# Mutants of a minibinder against antibiotic biosynthesis monooxygenase

The target was antibiotic biosynthesis monooxygenase from Mycobacteriaceae.

Target sequence: MSPTLLHLPILAGQTPETKEFLAELSGPRAQAYAESQRALEVGKEAWFITRSGDDDILVAYLESVDFAVALQRMSASAQPFDRWFKDRLRSCTGLDLDNPPAMSLPELAAYYTES

Starting binder: MSAEERAKKRARELFEEERKKGPKEGEKPLTDKDLEKALRKVERHFALGEEYKNASERTIETIAKNAVKKIKELNKQ

Backbone model:
Amino acid sequence: MSPTLLHLPILAGQTPETKEFLAELSGPRAQAYAESQRALEVGKEAWFITRSGDDDILVAYLESVDFAVALQRMSASAQPFDRWFKDRLRSCTGLDLDNPPAMSLPELAAYYTES
Amino acid sequence: MSAEERAKKRARELFEEERKKGPKEGEKPLTDKDLEKALRKVERHFALGEEYKNASERTIETIAKNAVKKIKELNKQ
């Protein structure tokens, strides 16, 4: 699997909604989230909120078999959880996973794994 | 026209629609300075997120609406 980093500015005033969205992934929607991740062949995903000046940034670290394929599958998905996920992410950050932009992803500069 | 320029144009349209409604009791009128603040919020979001260079129309609408909504919320004091 290969690591990917996403850097998504949070829209002004949307940090509480972003925290609620993320809490649902660990809470009541955890099973649906796991099923969606398996369908995307994403093996690890961690979400962070960090601050840059007066702005909050949503950072996703994930490991997938093929991120471009995962993105294409999410874009094409009509599953109820995936629709909810895409809508919430757009409301929090503006990113539209139904019509994903060509992304200039951060370069992987160093990587250690025990296995 | 760039995605950022389209979002600013959309934010201006939404702002002017709100300005035409006029202030409710206890609200201040929306000013040109408030519009500049809304446009700067759009600019900052695009500056922080390089992935928005080729943003979809839904992204553009979301960013524009958020900027105007935030300025309106600050104006309700």
């Amino acid at each position: 699997m290969s690591p990917t980093l996403l850097h998504l500015p949070i829209l002004a005033g949307q940090t509480p909604e972003t925290k609620e969205f993320l809490a649902e992934l660990s809470g009541p929607r955890a099973q649906a989230y796991a099923e969606s991740q398996r369908a995307l062949e994403v093996g690890k995903e961690a979400w962070f909120i960090t601050r840059s000046g007066d702005d909050d940034i949503l950072v996703a670290y994930l490991e997938s078999v093929d991120f471009a394929v995962a993105l294409q599958r999410m874009s094409a998905s009509a599953q109820p959880f995936d629709r909810w996920f895409k809508d919430r992410l757009r409301s929090c950050t503006g990113l539209d996973l139904d019509n994903p932009p060509a992304m200039s992803l951060p370069e992987l500069a160093a990587y250690y794994t025990e296995s | 026209m760039s995605a950022e320029e389209r979002a600013k144009k959309r934010a201006r349209e939404l702002f002017e629609e709100e300005r035409k409604k006029g202030p409710k009791e206890g609200e201040k009128p929306l000013t040109d300075k408030d519009l500049e603040k809304a446009l700067r919020k759009v600019e900052r979001h695009f500056a922080l997120g390089e992935e928005y260079k080729n943003a979809s129309e839904r992204t553009i609408e979301t960013i524009a609406k958020n900027a105007v909504k935030k300025i309106k919320e600050l104006n309700k004091q």

All structures and effects on binding were computational predictions, not measurements.

## Phenylalanine in place of Glu51

Glu51, in binder helix 3, rested against target Leu8. The predicted verdict on phenylalanine was improved binding. The ring reached target His7, Leu8 and Met103, a largely nonpolar patch that probably suited it better than a charge. This mutant became the incumbent, the design to beat.

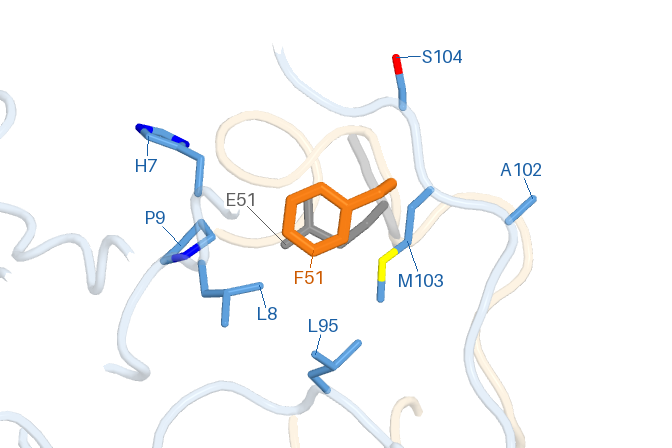
Phenylalanine (orange) in place of Glu51 (gray), with target residues in blue, including His7, Leu8 and Met103. Throughout, dashed lines are the polar contacts of just the one model drawn; the text follows the consensus of the predictions, so the two can differ.

## Tyrosine in place of Gly49

Gly49, in a binder loop, grazed target Pro9. Scoring tyrosine suggested much poorer binding. No reliable pose emerged; the loop may have needed glycine's small size or backbone freedom.

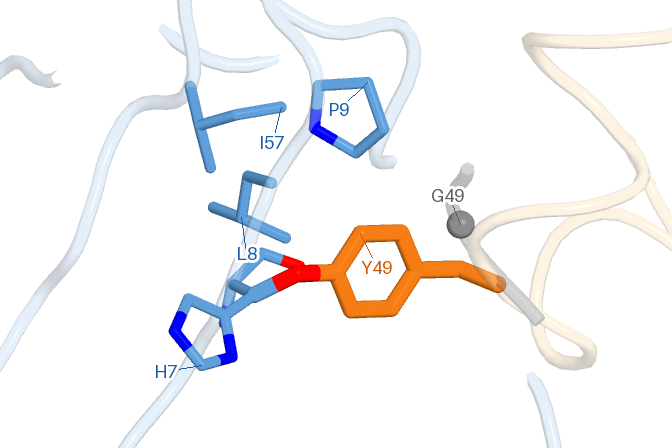
Tyrosine in place of Gly49, near target Pro9.

## Phenylalanine in place of His45

His45, in binder helix 2, touched target Pro9 and Leu11 and hydrogen-bonded to the Thr93 backbone. With phenylalanine, the prediction was looser binding. The ring kept the packing but could not make the hydrogen bond, a likely cause.

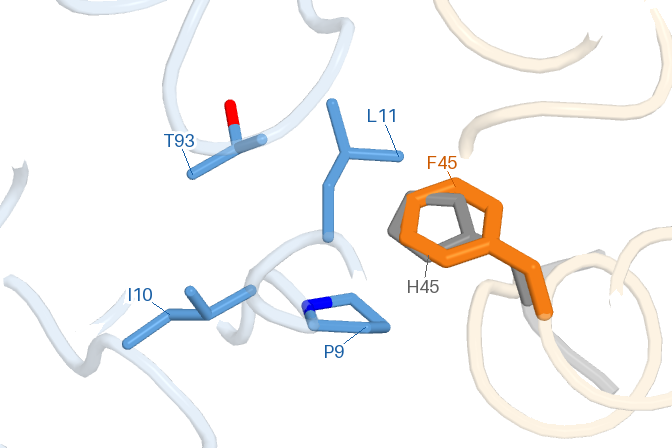
Phenylalanine in place of His45, with target Pro9, Leu11 and Thr93.

## Tyrosine in place of Arg58

Arg58, in binder helix 4, formed salt bridges with target Asp87, Asp96 and Asp98, despite lying against Arg90. The computed verdict on tyrosine was greatly reduced binding. Its placement was uncertain, plausibly because a neutral ring could not balance the acidic cluster.

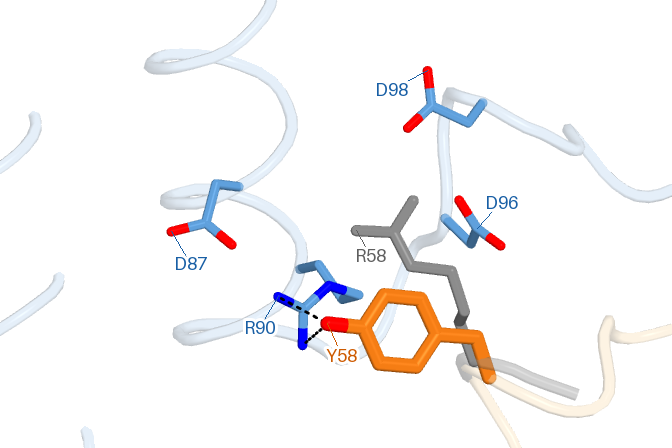
Tyrosine in place of Arg58, with target Asp87, Arg90, Asp96 and Asp98.

## Tryptophan in place of Asn66

Asn66, in binder helix 4, touched target Leu11 and hydrogen-bonded to the Ala12 backbone. Scoring tryptophan suggested poorer binding. It met target Leu11 and Gln14 but lost the hydrogen bond, while binder Arg58 lost its bridge to target Asp87. The larger side chain may have shifted the helix.

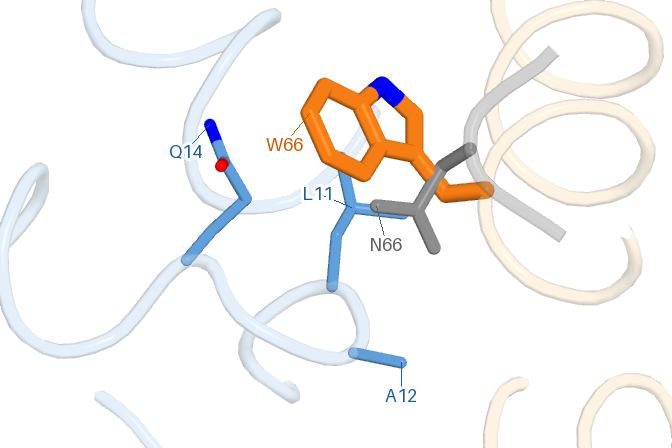
Tryptophan in place of Asn66, with target Leu11, Ala12 and Gln14.

## Asparagine in place of Leu48

Leu48, in binder helix 2, lay against target Pro9 and Asp55. Introducing asparagine gave looser predicted binding. It touched target Pro9 and Ile57 and hydrogen-bonded to Asp55, but that apparently did not repay the loss of leucine's nonpolar surface.

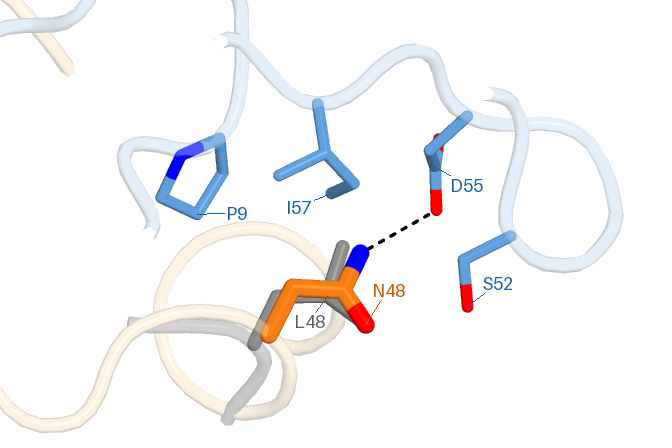
Asparagine in place of Leu48, with target Pro9, Asp55 and Ile57.

## Glutamate in place of Leu48

The incumbent's Leu48 still covered target Pro9 and Asp55. The predicted verdict on glutamate was reduced binding. It retained the Pro9 contact but brought a negative charge near Asp55, probably adding repulsion to the cost of removing leucine.

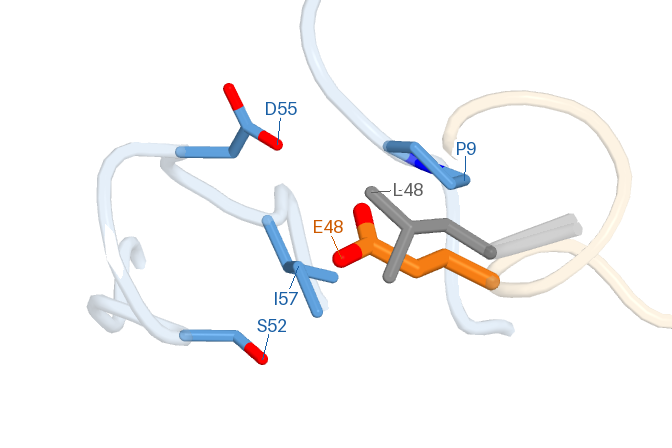
Glutamate in place of Leu48, with target Pro9 and Asp55.

## Glutamine in place of Asn66

Binder Asn66 held target Leu11 and the Ala12 backbone. Scoring the longer glutamine suggested much poorer binding. It preserved those contacts and added a hydrogen bond to target Gln14, so local contacts did not explain the result. As with tryptophan, binder Arg58 lost its bridge to target Asp87 and binder Thr62 stopped packing against target Arg90, hinting that extra length disturbed helix 4.

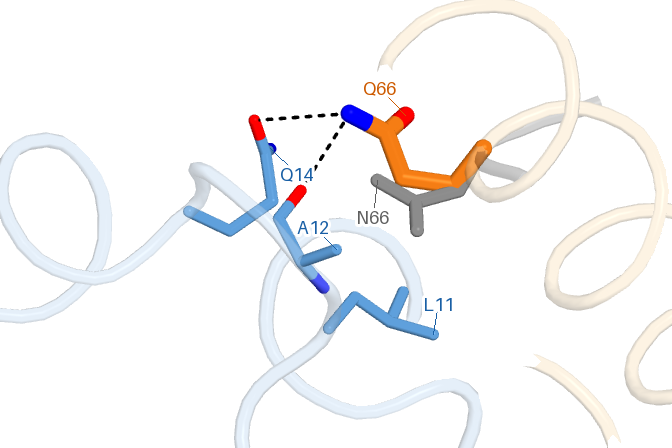
Glutamine in place of Asn66, with target Leu11, Ala12 and Gln14.

## Proline in place of Leu48

Binder Leu48 met target Pro9 and Asp55 from within a helix. With proline, the prediction was far looser binding. No convincing complex formed. Proline lacks a backbone amide hydrogen and may have distorted the helix, besides giving up leucine's reach.

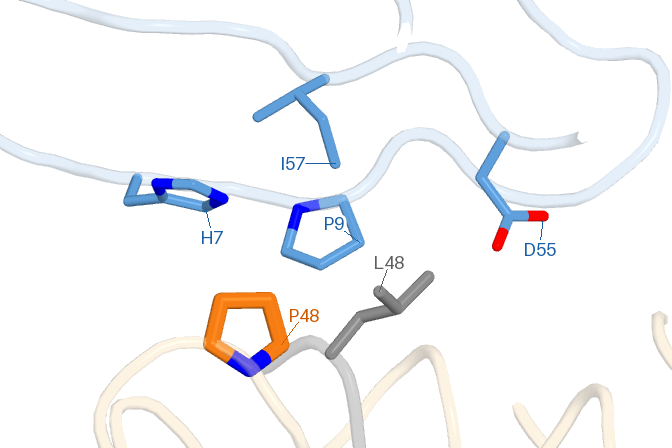
Proline in place of Leu48, near target Pro9 and Asp55.

## Glutamine in place of Thr59

Thr59, in binder helix 4, sat against target Gly94 and hydrogen-bonded to the backbones of Gly94 and Asp96. The computed verdict on glutamine was sharply reduced binding. The Gly94 bond survived, but the Asp96 bond did not, and binder His45 lost target Leu11 and Thr93. Despite new contacts elsewhere, the long side chain seemed to unseat the binder.

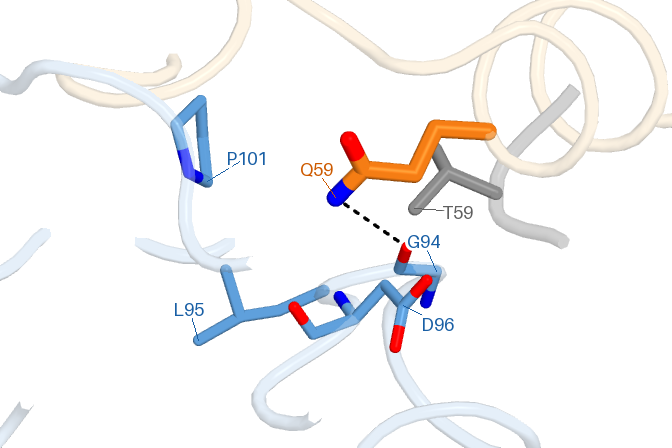
Glutamine in place of Thr59, with target Gly94 and Asp96.

## Leucine in place of Asn54

Asn54, in binder helix 3, only brushed target Pro101 and Ala102. Scoring leucine suggested poorer binding. It found no consistent partner on the target, and the contacts offered little explanation for the decline.

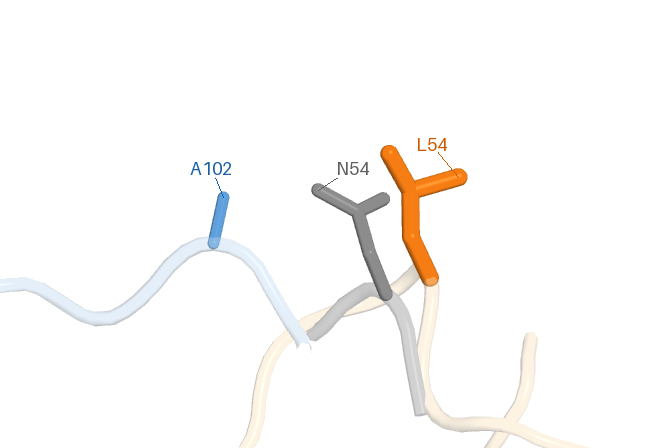
Leucine in place of Asn54, near target Ala102.

## Serine in place of His45

Binder His45 linked target Pro9 and Leu11 with the Thr93 backbone. Introducing serine gave far looser predicted binding, with no dependable pose. Since phenylalanine had cost less, both ring packing and hydrogen bonding probably mattered.

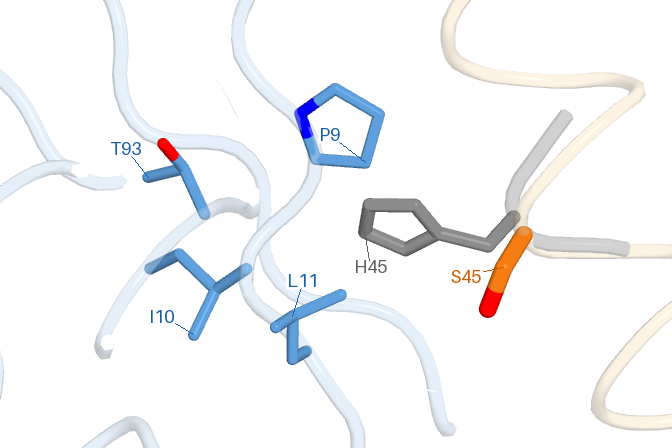
Serine in place of His45, near target Pro9, Leu11 and Thr93.

## Glutamate in place of Arg58

Binder Arg58 paired with target Asp87, Asp96 and Asp98, next to Arg90. The predicted verdict on glutamate was greatly reduced binding. The pose was unresolved. Any attraction to Arg90 was presumably outweighed by the aspartates; this and the tyrosine mutant both pointed to a need for positive charge.

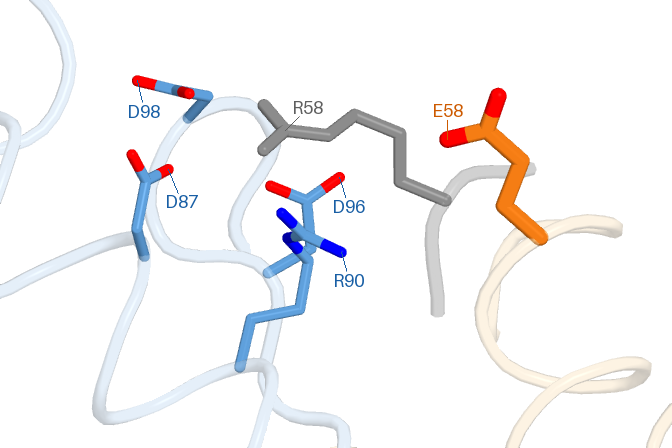
Glutamate in place of Arg58, with target Asp87, Arg90, Asp96 and Asp98.

## Tyrosine in place of Thr62

Thr62, in binder helix 4, touched target Arg90 and Gly94 and hydrogen-bonded to Arg90. Scoring tyrosine suggested much poorer binding. The binder could not be placed reliably, perhaps because the ring was too large for this close approach.

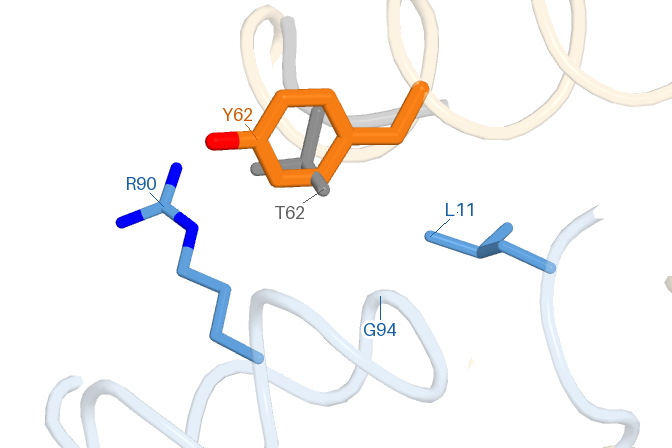
Tyrosine in place of Thr62, near target Arg90 and Gly94.

## Tyrosine in place of Lys70

Lys70, in binder helix 4, leaned on target Ala12. With tyrosine, the prediction was tighter binding. The ring covered target Ala12 and Gly13, whose small size likely left room for a flat side chain, and binder Tyr52 gained contact with target Pro9. This mutant, retaining Phe51, became the incumbent.

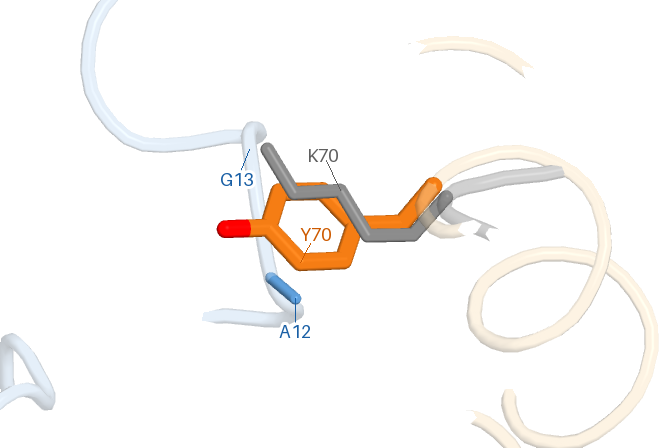
Tyrosine in place of Lys70, with target Ala12 and Gly13.

## Serine in place of Thr59

In the new incumbent, binder Thr59 touched target Gly94 and hydrogen-bonded to its backbone. The computed verdict on serine was improved binding. Serine bonded to the backbones of both Gly94 and Asp96, and binder Tyr52 now reached target Gly94. Together with the glutamine result, this suggested a tight site suited to a small hydroxyl group. The mutant became the incumbent.

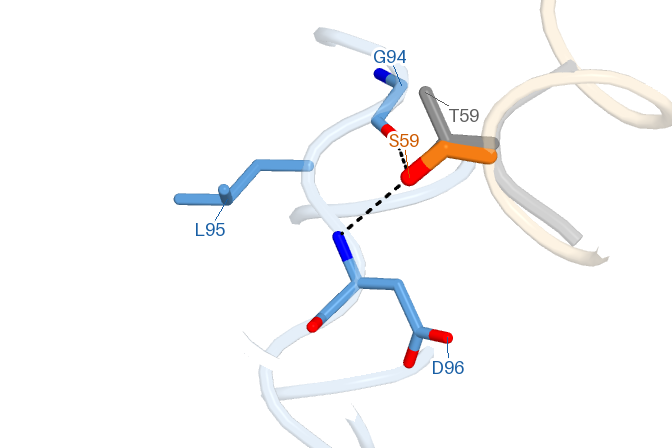
Serine in place of Thr59, with target Gly94 and Asp96.

## Lysine in place of Ser56

Ser56, in a binder loop, touched and hydrogen-bonded to target Asp96. Scoring lysine suggested much poorer binding, and no trustworthy pose emerged. Although its charge complemented aspartate, lysine was probably too long to reproduce serine's close hydrogen bond.

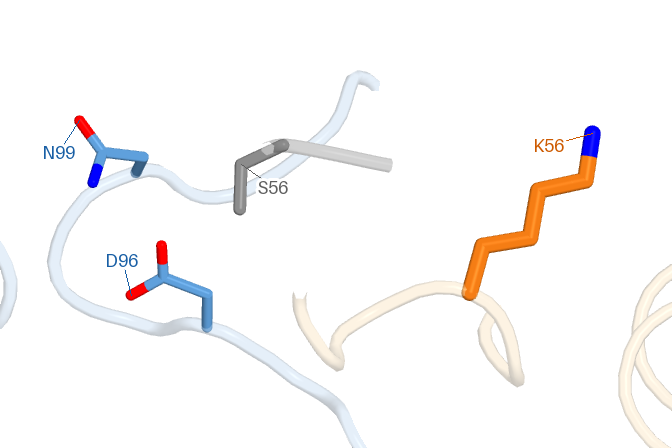
Lysine in place of Ser56, overlaid on the incumbent's pose, near target Asp96 and Asn99.

## Tyrosine in place of Phe51

Binder Phe51 by then lay against target Leu8, Leu95 and Pro101. Introducing tyrosine left predicted binding about steady. It kept Leu8 and traded the other partners for target Met103, suggesting that the ring mattered and the hydroxyl added little. The incumbent kept phenylalanine.

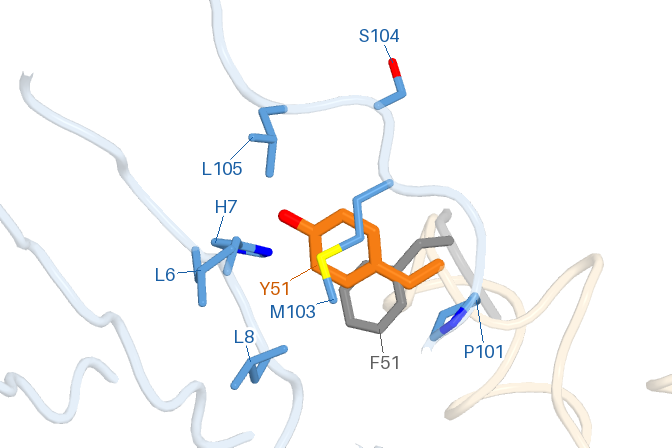
Tyrosine in place of Phe51, with target Leu8, Pro101 and Met103.

## The final design

The best design combined phenylalanine in place of Glu51, serine in place of Thr59 and tyrosine in place of Lys70. Its interface was modelled with confidence, and its predicted binding was far better than the starting binder's.

Final binder: MSAEERAKKRARELFEEERKKGPKEGEKPLTDKDLEKALRKVERHFALGEFYKNASERSIETIAKNAVKYIKELNKQ

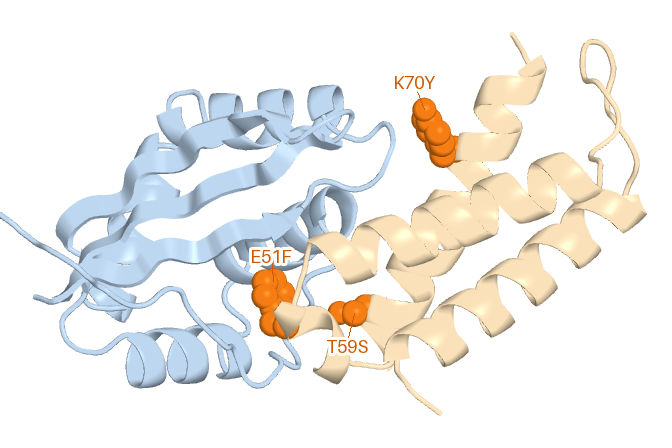
The final complex, with the target pale blue, the binder pale orange and the mutated side chains as orange spheres.

## What the target wanted

Around target Leu8, Pro9 and Leu11, the predictions favored nonpolar packing: an aromatic ring at binder position 51, leucine at 48, and histidine at 45, which also bonded to the target Thr93 backbone. They favored tyrosine at binder position 70 over target Ala12 and Gly13. Binder Tyr52, against target Pro9, Thr93 and Gly94, and binder Arg44, paired with target Asp55, also carried the interface but were never varied.

Along target Arg90 to Asp98, the predictions favored arginine at binder position 58 facing the aspartates, with small hydroxyl-bearing neighbours: serine at 56 and 59, and threonine at 62. Asparagine was preferred at binder position 66, against the target Ala12 backbone.

The predictions argued against larger side chains at binder positions 49, 56, 59, 62 and 66, polar residues or proline at 48, leucine at 54, and giving up the histidine at 45 or the positive charge at 58.